# Side-chain chemistry of a minibinder against a nucleotidyltransferase

A protein surface that mixes nonpolar and charged side chains poses a problem of balance. Covering its hydrocarbon releases ordered water, but covering a charge costs energy unless a partner replaces that water. The site on this gammaproteobacterial nucleotidyltransferase is such a surface, formed mainly by helices near the two ends of the chain.

Target sequence: MNTKDIRWLQRLDNFSKALAQLDEAMELMRLRQLSRLEKQGVIQAFEDSYELAWNTLKDFLLWQGIEGIIGSRDTIREAFSKGLIEEGQGWMNMLADRNRTSHTYNEETAEAILTNISQQHHALLKALQKVLLARAAEQP

Starting minibinder, 74 residues: SMYVDYVRREAKAIGNDLFRIIEILRYIWANRDKLSLEELREIVKIFKKNFAGAPVFVSLVEKLVRAKERKLKQ

In silico complex, binder last:
């Protein structure tokens, strides 16, 4: 089977592309203040990266023979149990912020989420990408 | 070294195609016990040159360097 035909690797490719956009957003935030429109763009990049992250995890777990996982919370719990992620509370905080992004019309809420993305969430997503790439390299 | 030559050639050729980068990583992992510390360090240099915008790939090979260093000190 060709590497590009494996579902969790296809998902990892999409996750990596979304995460690269978030990487650019984090660099921009380091260099200057963002407009309101740019801040919403960062939040969108975070949403996309988070959704692809947990769906990649779910597809990987299915590839390993672990079935019956429903939704992002179950995925995170199983991934923590399997040692794919080490910061379970950090991931639960990220899930909570993902749910709050429907309220970023509120500027105070948007600012709090942006702070958490830059200080916590981005690093967790980068760590997951590294773990999943290592798993991709290890498979015969 | 034929391992380092393969990695150098393929890394130069691929750009940002994740699937091909994964194939290079699989090659390195499959041969990691046959690769010397010097060869692994050269592969790190190749990755830094060709994948500067994606430090995650470099960090994966650096883990192999550190693992080899620990083994050689035992």
């Amino acid at each position: 089977m060709n590497t590009k035909d494996i579902r969790w690797l296809q998902r990892l490719d999409n996750f990596s592309k979304a995460l690269a956009q978030l990487d650019e957003a984090m660099e921009l935030m380091r260099l200057r203040q963002l407009s309101r429109l740019e801040k919403q763009g960062v939040i969108q990049a975070f949403e996309d990266s988070y959704e692809l992250a947990w769906n990649t995890l779910k597809d990987f777990l299915l590839w390993q023979g672990i079935e019956g996982i429903i939704g992002s919370r179950d995925t995170i719990r199983e991934a923590f149990s399997k040692g794919l992620i080490e910061e379970g509370q950090g991931w639960m905080n990220m899930l909570a912020d993902r749910n709050r992004t429907s309220h970023t019309y509120n500027e105070e809420t948007a600012e709090a989420i942006l702070t958490n993305i830059s200080q916590q969430h981005h690093a967790l997503l980068k760590a997951l990408q590294k773990v999943l790439l290592a798993r991709a390299a290890e498979q015969p | 070294s034929m391992y380092v030559d393969y990695v150098r050639r393929e890394a130069k050729a691929i750009g940002n195609d994740l699937f091909r980068i994964i194939e290079i990583l699989r090659y390195i992992w499959a041969n990691r016990d046959k690769l010397s510390l010097e060869e692994l360090r050269e592969i790190v240099k190749i990755f830094k040159k060709n994948f500067a915008g994606a430090p995650v790939f470099v960090s994966l090979v650096e883990k192999l360097v550190r693992a080899k260093e620990r083994k050689l000190k035992q």

All structures and binding effects described here are computed, not measured. Each trial modifies the current lead, the best design so far, and is judged against it.

Trial 1. Lys45→Glu/Val58→Thr alters the binder's third and fourth helices at positions with no lasting target contact. Computed binding goes up, and the pair is carried forward in the current lead. Neither new residue engages the target either, so contacts do not explain the gain, and neither substitution can be credited alone.

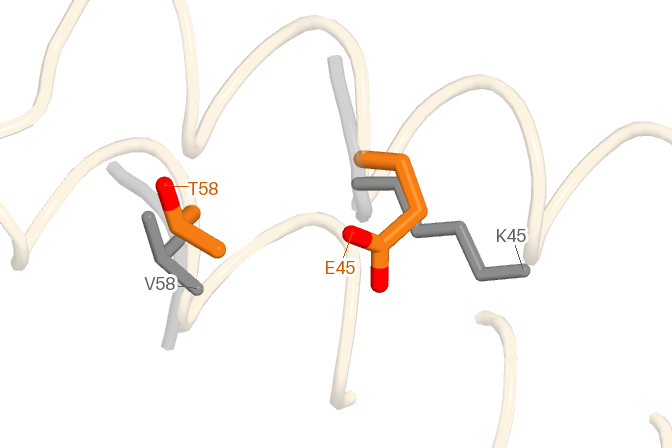
Lys45→Glu/Val58→Thr, with old side chains gray and new ones orange; target residues, blue in close-ups, are too distant to appear here. In every panel, a dashed line is a polar contact in that particular model; the text follows the consensus of the predictions, so the two can differ.

Trial 2. Ile22→Arg replaces a second-helix residue that rests against target Ala136. Computed binding goes down sharply. No reliable bound arrangement emerges, probably because a long, charged side chain is costly to bury against alanine's methyl group.

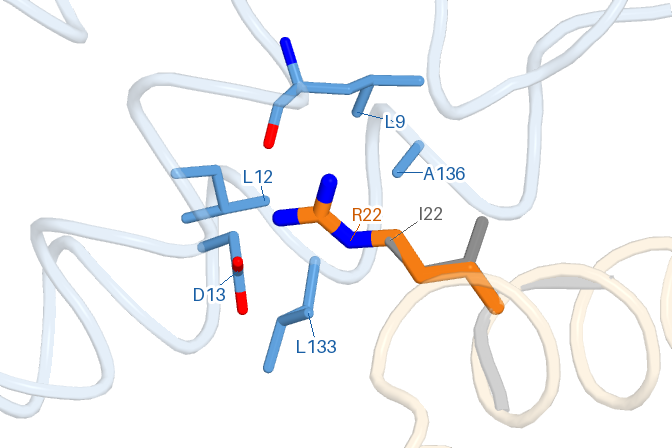
Ile22→Arg overlaid on the lead's pose, near target Leu9, Leu12, Asp13, Leu133 and Ala136.

Trial 3. Arg26→Gly removes a second-helix side chain that lies on target Ala137 and hydrogen-bonds to the backbone of target Gln139 and Pro140. The substitution is predicted to diminish binding greatly. The binder's placement becomes uncertain, plausibly because glycine offers none of these contacts and also loosens helices.

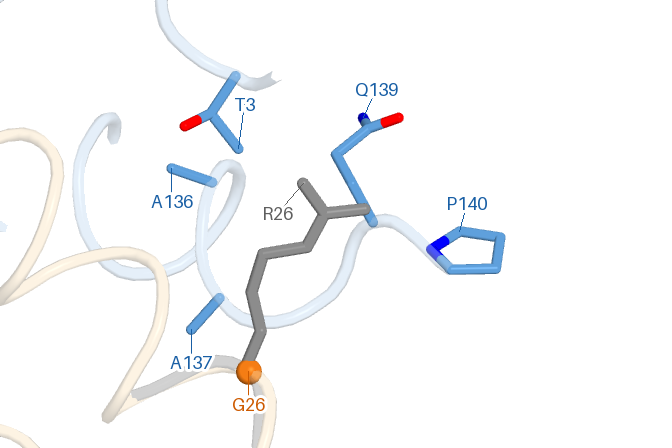
Arg26→Gly overlaid on the lead's pose, near target Ala137, Gln139 and Pro140.

Trial 4. Phe57→Leu exchanges a fourth-helix ring that touches target Leu133 for a branched side chain. Computed binding falls steeply. No dependable complex is modelled, which suggests that hydrophobicity alone is insufficient and that the ring's size or shape matters.

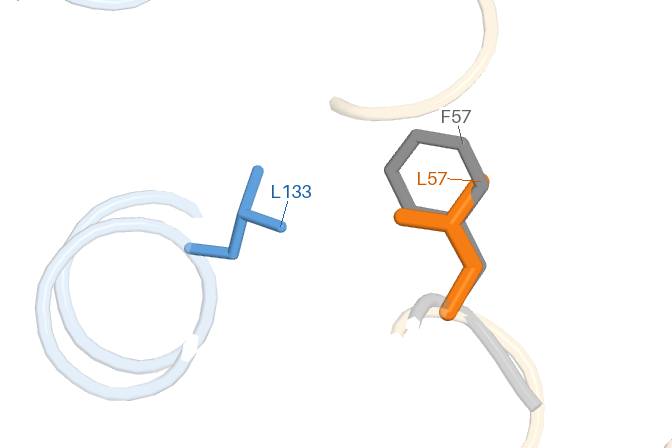
Phe57→Leu beside target Leu133.

Trial 5. Phe19→Gln changes a second-helix residue that spans target Thr3, Lys4, Leu9, Gln10 and Asp13. A large drop in computed binding follows, and the binder has no well-defined position. A flexible, polar amide is probably a poor replacement for a broad ring, which can cover both leucine and the hydrocarbon parts of polar residues.

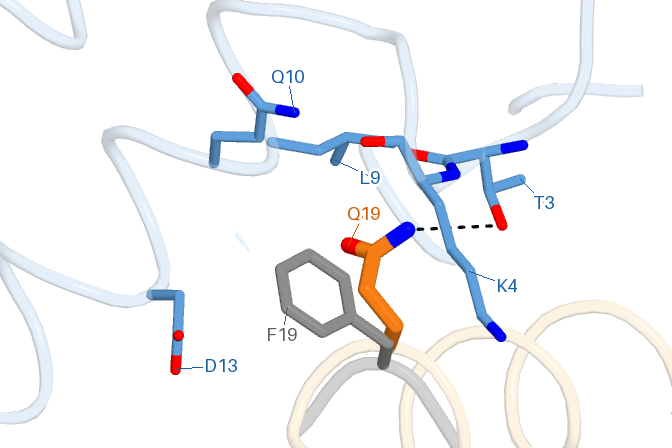
Phe19→Gln among target Thr3, Lys4, Leu9, Gln10 and Asp13.

Trial 6. Arg26→Ser puts a small hydroxyl side chain where arginine meets target Ala137 and the terminal backbone. Computed binding goes far down, leaving the interface unresolved. Serine can donate a hydrogen bond, but it presumably lacks the reach.

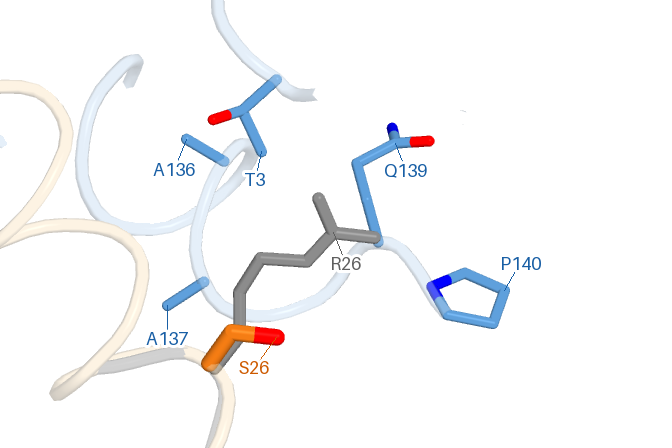
Arg26→Ser overlaid on the lead's pose, near target Ala137, Gln139 and Pro140.

Trial 7. Val56→Ala trims a fourth-helix residue seated against target Lys130 and Leu133. This is predicted to diminish binding severely. The variant cannot be placed with confidence, so valine's two methyl groups may fill space that matters for a close fit.

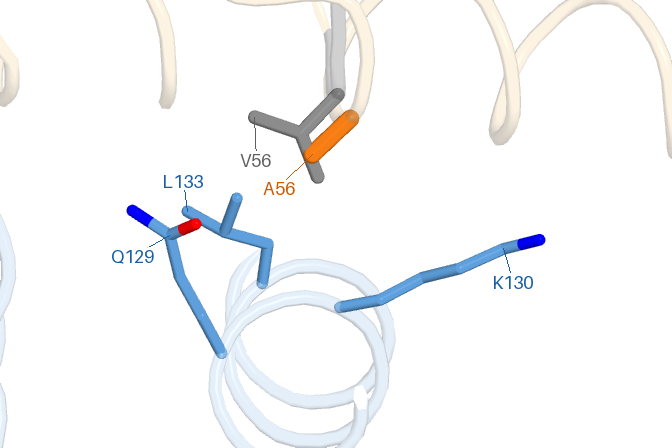
Val56→Ala beside target Gln129, Lys130 and Leu133.

Trial 8. Leu25→Met lengthens a second-helix side chain that only grazes target Ala137. Computed binding drops by a wide margin. Methionine does settle against Ala137, so the contacts leave the loss unexplained; its greater flexibility may be a cost.

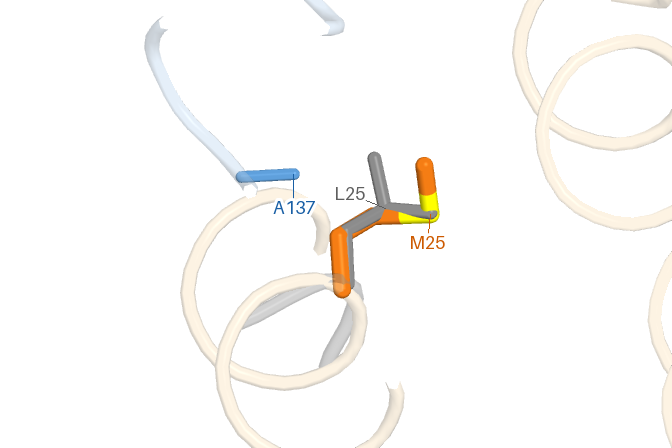
Leu25→Met beside target Ala137.

Trial 9. Lys71→Arg keeps the positive charge at a fourth-helix position with no persistent target contact. Computed binding is essentially unchanged, and the current lead stays. Arginine also finds no partner, consistent with a peripheral position, although binder Leu25 now rests on target Ala137.

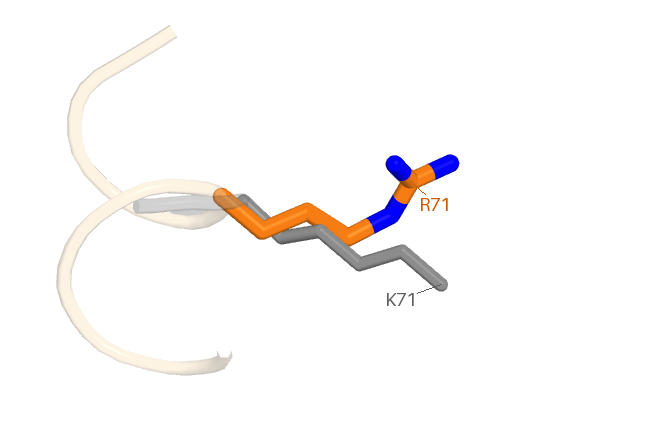
Lys71→Arg, with no target residue near enough to draw.

Trial 10. Phe19→Arg places a positive charge where the ring covers target Thr3, Lys4, Leu9, Gln10 and Asp13. The prediction is greatly diminished binding, with no trustworthy bound structure. Any attraction to Asp13 apparently fails to repay the loss of the ring's nonpolar surface.

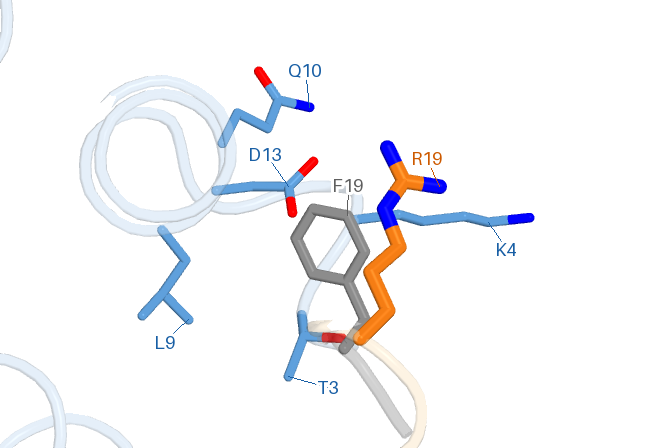
Phe19→Arg among target Thr3, Lys4, Leu9, Gln10 and Asp13.

Trial 11. Phe19→Val presents a smaller nonpolar residue to the same patch. Computed binding goes down heavily. Valine reaches only target Thr3 and Lys4, and binder Glu23 loses its hydrogen bond to Thr3. Together, the glutamine, arginine and valine variants suggest that this position needs both breadth and nonpolar character.

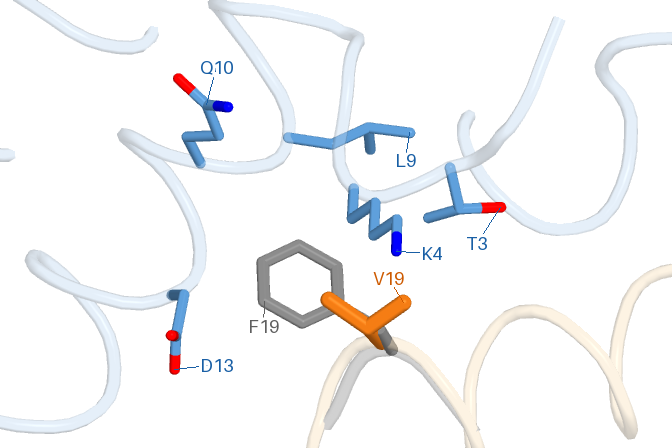
Phe19→Val among target Thr3, Lys4, Leu9, Gln10 and Asp13.

Trial 12. Arg26→Trp sets a bulky ring where arginine contacts target Ala137 and the backbone of Gln139 and Pro140. It is predicted to diminish binding drastically, and no clear binding mode remains. Since neither small residues nor bulk will serve, arginine probably contributes flexible reach together with hydrogen-bond donors at its tip.

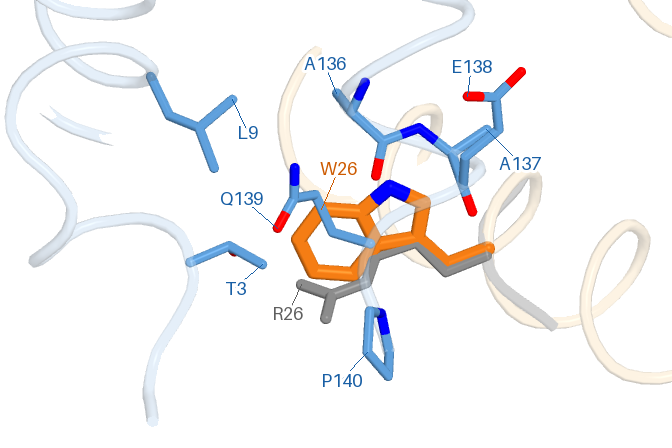
Arg26→Trp overlaid on the lead's pose, near target Thr3, Leu9 and Ala136 through Pro140.

Trial 13. Leu18→Ile/Phe57→Asp changes a second-helix leucine touching target Leu12 and Asp13, along with the ring on target Leu133. Computed binding goes down. Ile18 keeps those partners and adds Leu133, while Asp57 disengages. Binder Arg26 gains a hydrogen bond to target Thr3 as binder Glu23 loses its own, and binder Phe19 and Val56 lose target Gln10 and Lys130, respectively. Aspartate seems ill suited to a leucine neighbour, but the two effects cannot be separated, and it is unclear why the loss is milder than with Phe57→Leu.

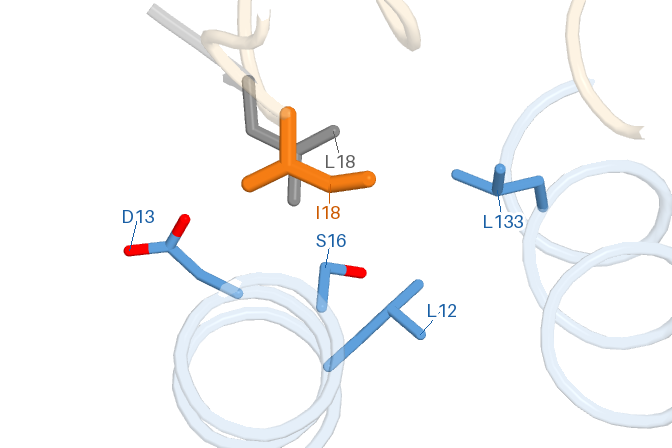
Leu18→Ile near target Leu12, Asp13, Ser16 and Leu133.

Trial 14. Glu23→Tyr replaces the second-helix carboxylate that hydrogen-bonds to target Thr3. Computed binding holds about level, so the current lead keeps glutamate. Tyrosine makes no sustained contact. Binder Leu25 gains target Ala137 as binder Trp29 loses it, and binder Arg26 releases the backbone of target Gln139. The glutamate's hydrogen bond appears dispensable.

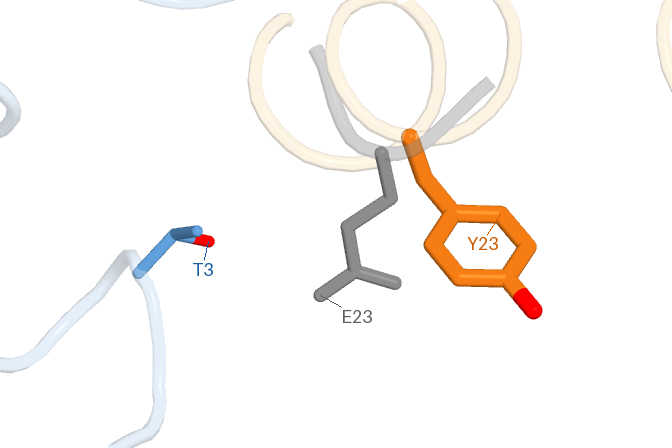
Glu23→Tyr beside target Thr3.

Trial 15. Leu18→Arg introduces a charge where leucine lies against target Leu12 and Asp13. Computed binding declines sharply. Arginine touches only target Ser16, so it probably gives up leucine's packing without gaining a compensating charge partner.

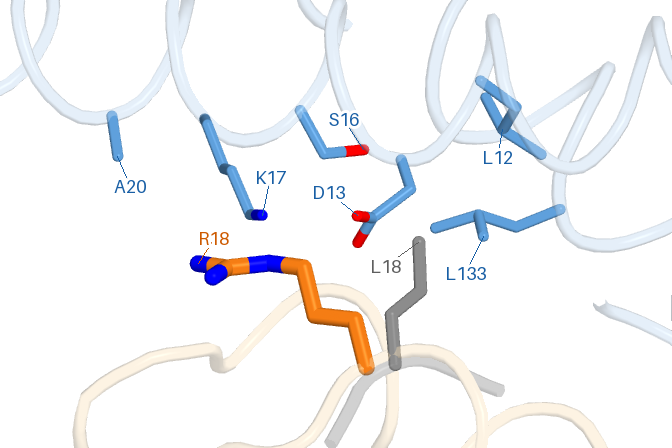
Leu18→Arg near target Leu12, Asp13, Ser16, Lys17 and Ala20.

Trial 16. Ile14→Ala shrinks a first-helix residue with no stable target contact. The substitution is predicted to boost binding greatly and joins the current lead. Alanine does not engage the target either, so contacts offer no explanation. It favors helices more than β-branched isoleucine does, and may help the binder hold its shape.

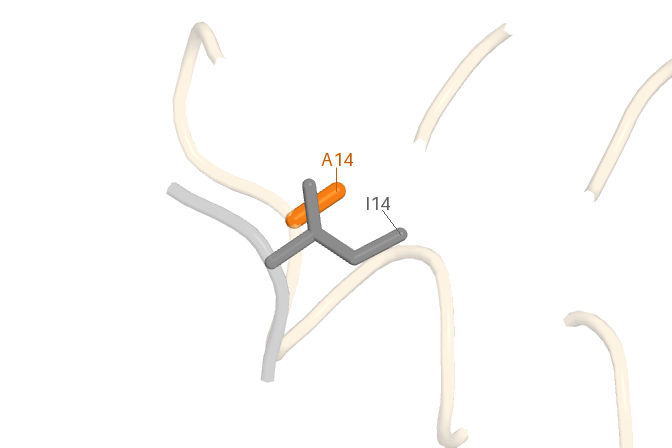
Ile14→Ala, with no target residue near enough to draw.

Trial 17. Lys63→Asp reverses the charge of a fourth-helix residue that just brushes target Lys130. Computed binding goes up, and this variant becomes the current lead. Asp63 forms a salt bridge with Lys130. Replacing repulsion with attraction is the likely benefit, even though binder Arg66 now sits near that lysine and binder Arg26 loses its packing against target Thr3.

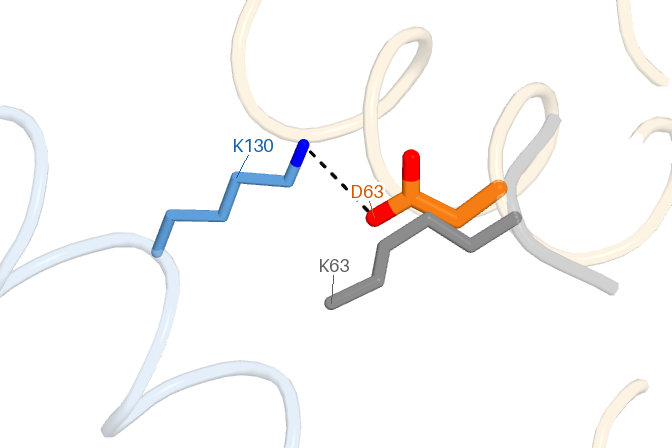
Lys63→Asp beside target Lys130.

Trial 18. Leu18→Arg is made again, now in a lead carrying Ala14 and Asp63, where leucine still touches target Leu12 and Asp13. Computed binding hardly moves, and leucine is retained. This time arginine forms a salt bridge with target Asp13 and touches Ser16, though it lies near the target's positive Lys17. Binder Ile22 also gains target Leu133. The salt bridge, absent in trial 15, may offset the lost packing, so a substitution's effect can depend on the surrounding sequence.

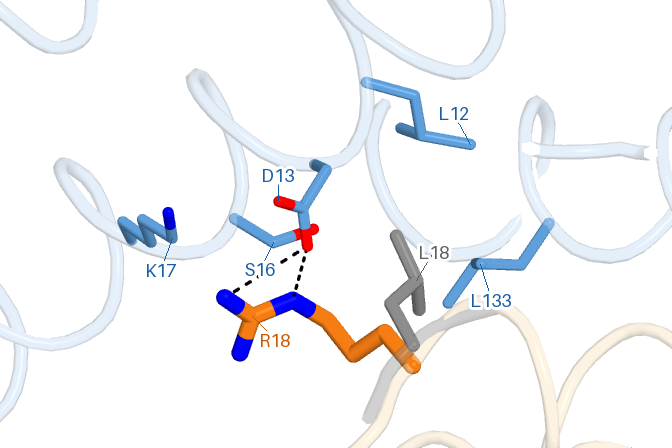
Leu18→Arg near target Leu12, Asp13, Ser16, Lys17 and Leu133.

The best design overall comes from trial 17 and carries Ile14→Ala/Lys45→Glu/Val58→Thr/Lys63→Asp. Its computed binding is far above that of the start, and its interface is modelled with confidence.

Final sequence: SMYVDYVRREAKAAGNDLFRIIEILRYIWANRDKLSLEELREIVEIFKKNFAGAPVFTSLVEDLVRAKERKLKQ

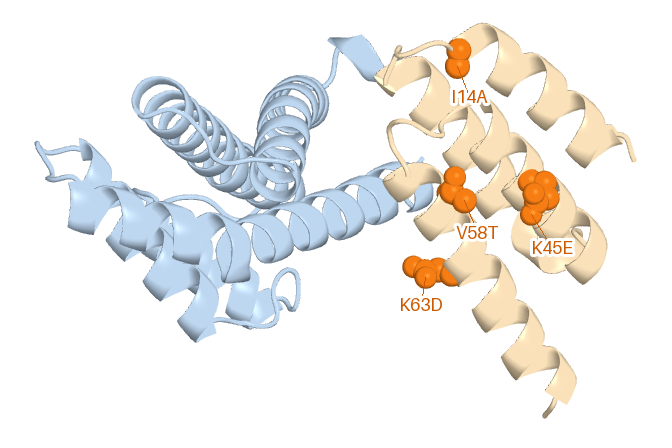
The final complex, with the target pale blue, the binder pale orange and side chains that differ from the start as orange spheres.

The predictions favor an interface carried by the binder's second and fourth helices. On the second, they call for a broad ring at position 19 over the patch around target Leu9, a nonpolar residue at 22 against target Ala136, and arginine at 26 to reach the target's C-terminal backbone. Leucine suits position 18, where arginine is tolerated only in the design that pairs it with target Asp13, while position 23 accepts glutamate or tyrosine. On the fourth helix, they favor Val56 and Phe57 against target Leu133 and a negative charge at 63 facing target Lys130. Binder Trp29, Ser59 and Leu60 also make contacts, but are untested.

Away from the interface, the predictions favor Ala14 and the Glu45/Thr58 pair. They disfavor smaller side chains at 19, 26, 56 and 57, arginine at 19 or 22, tryptophan at 26 and methionine at 25.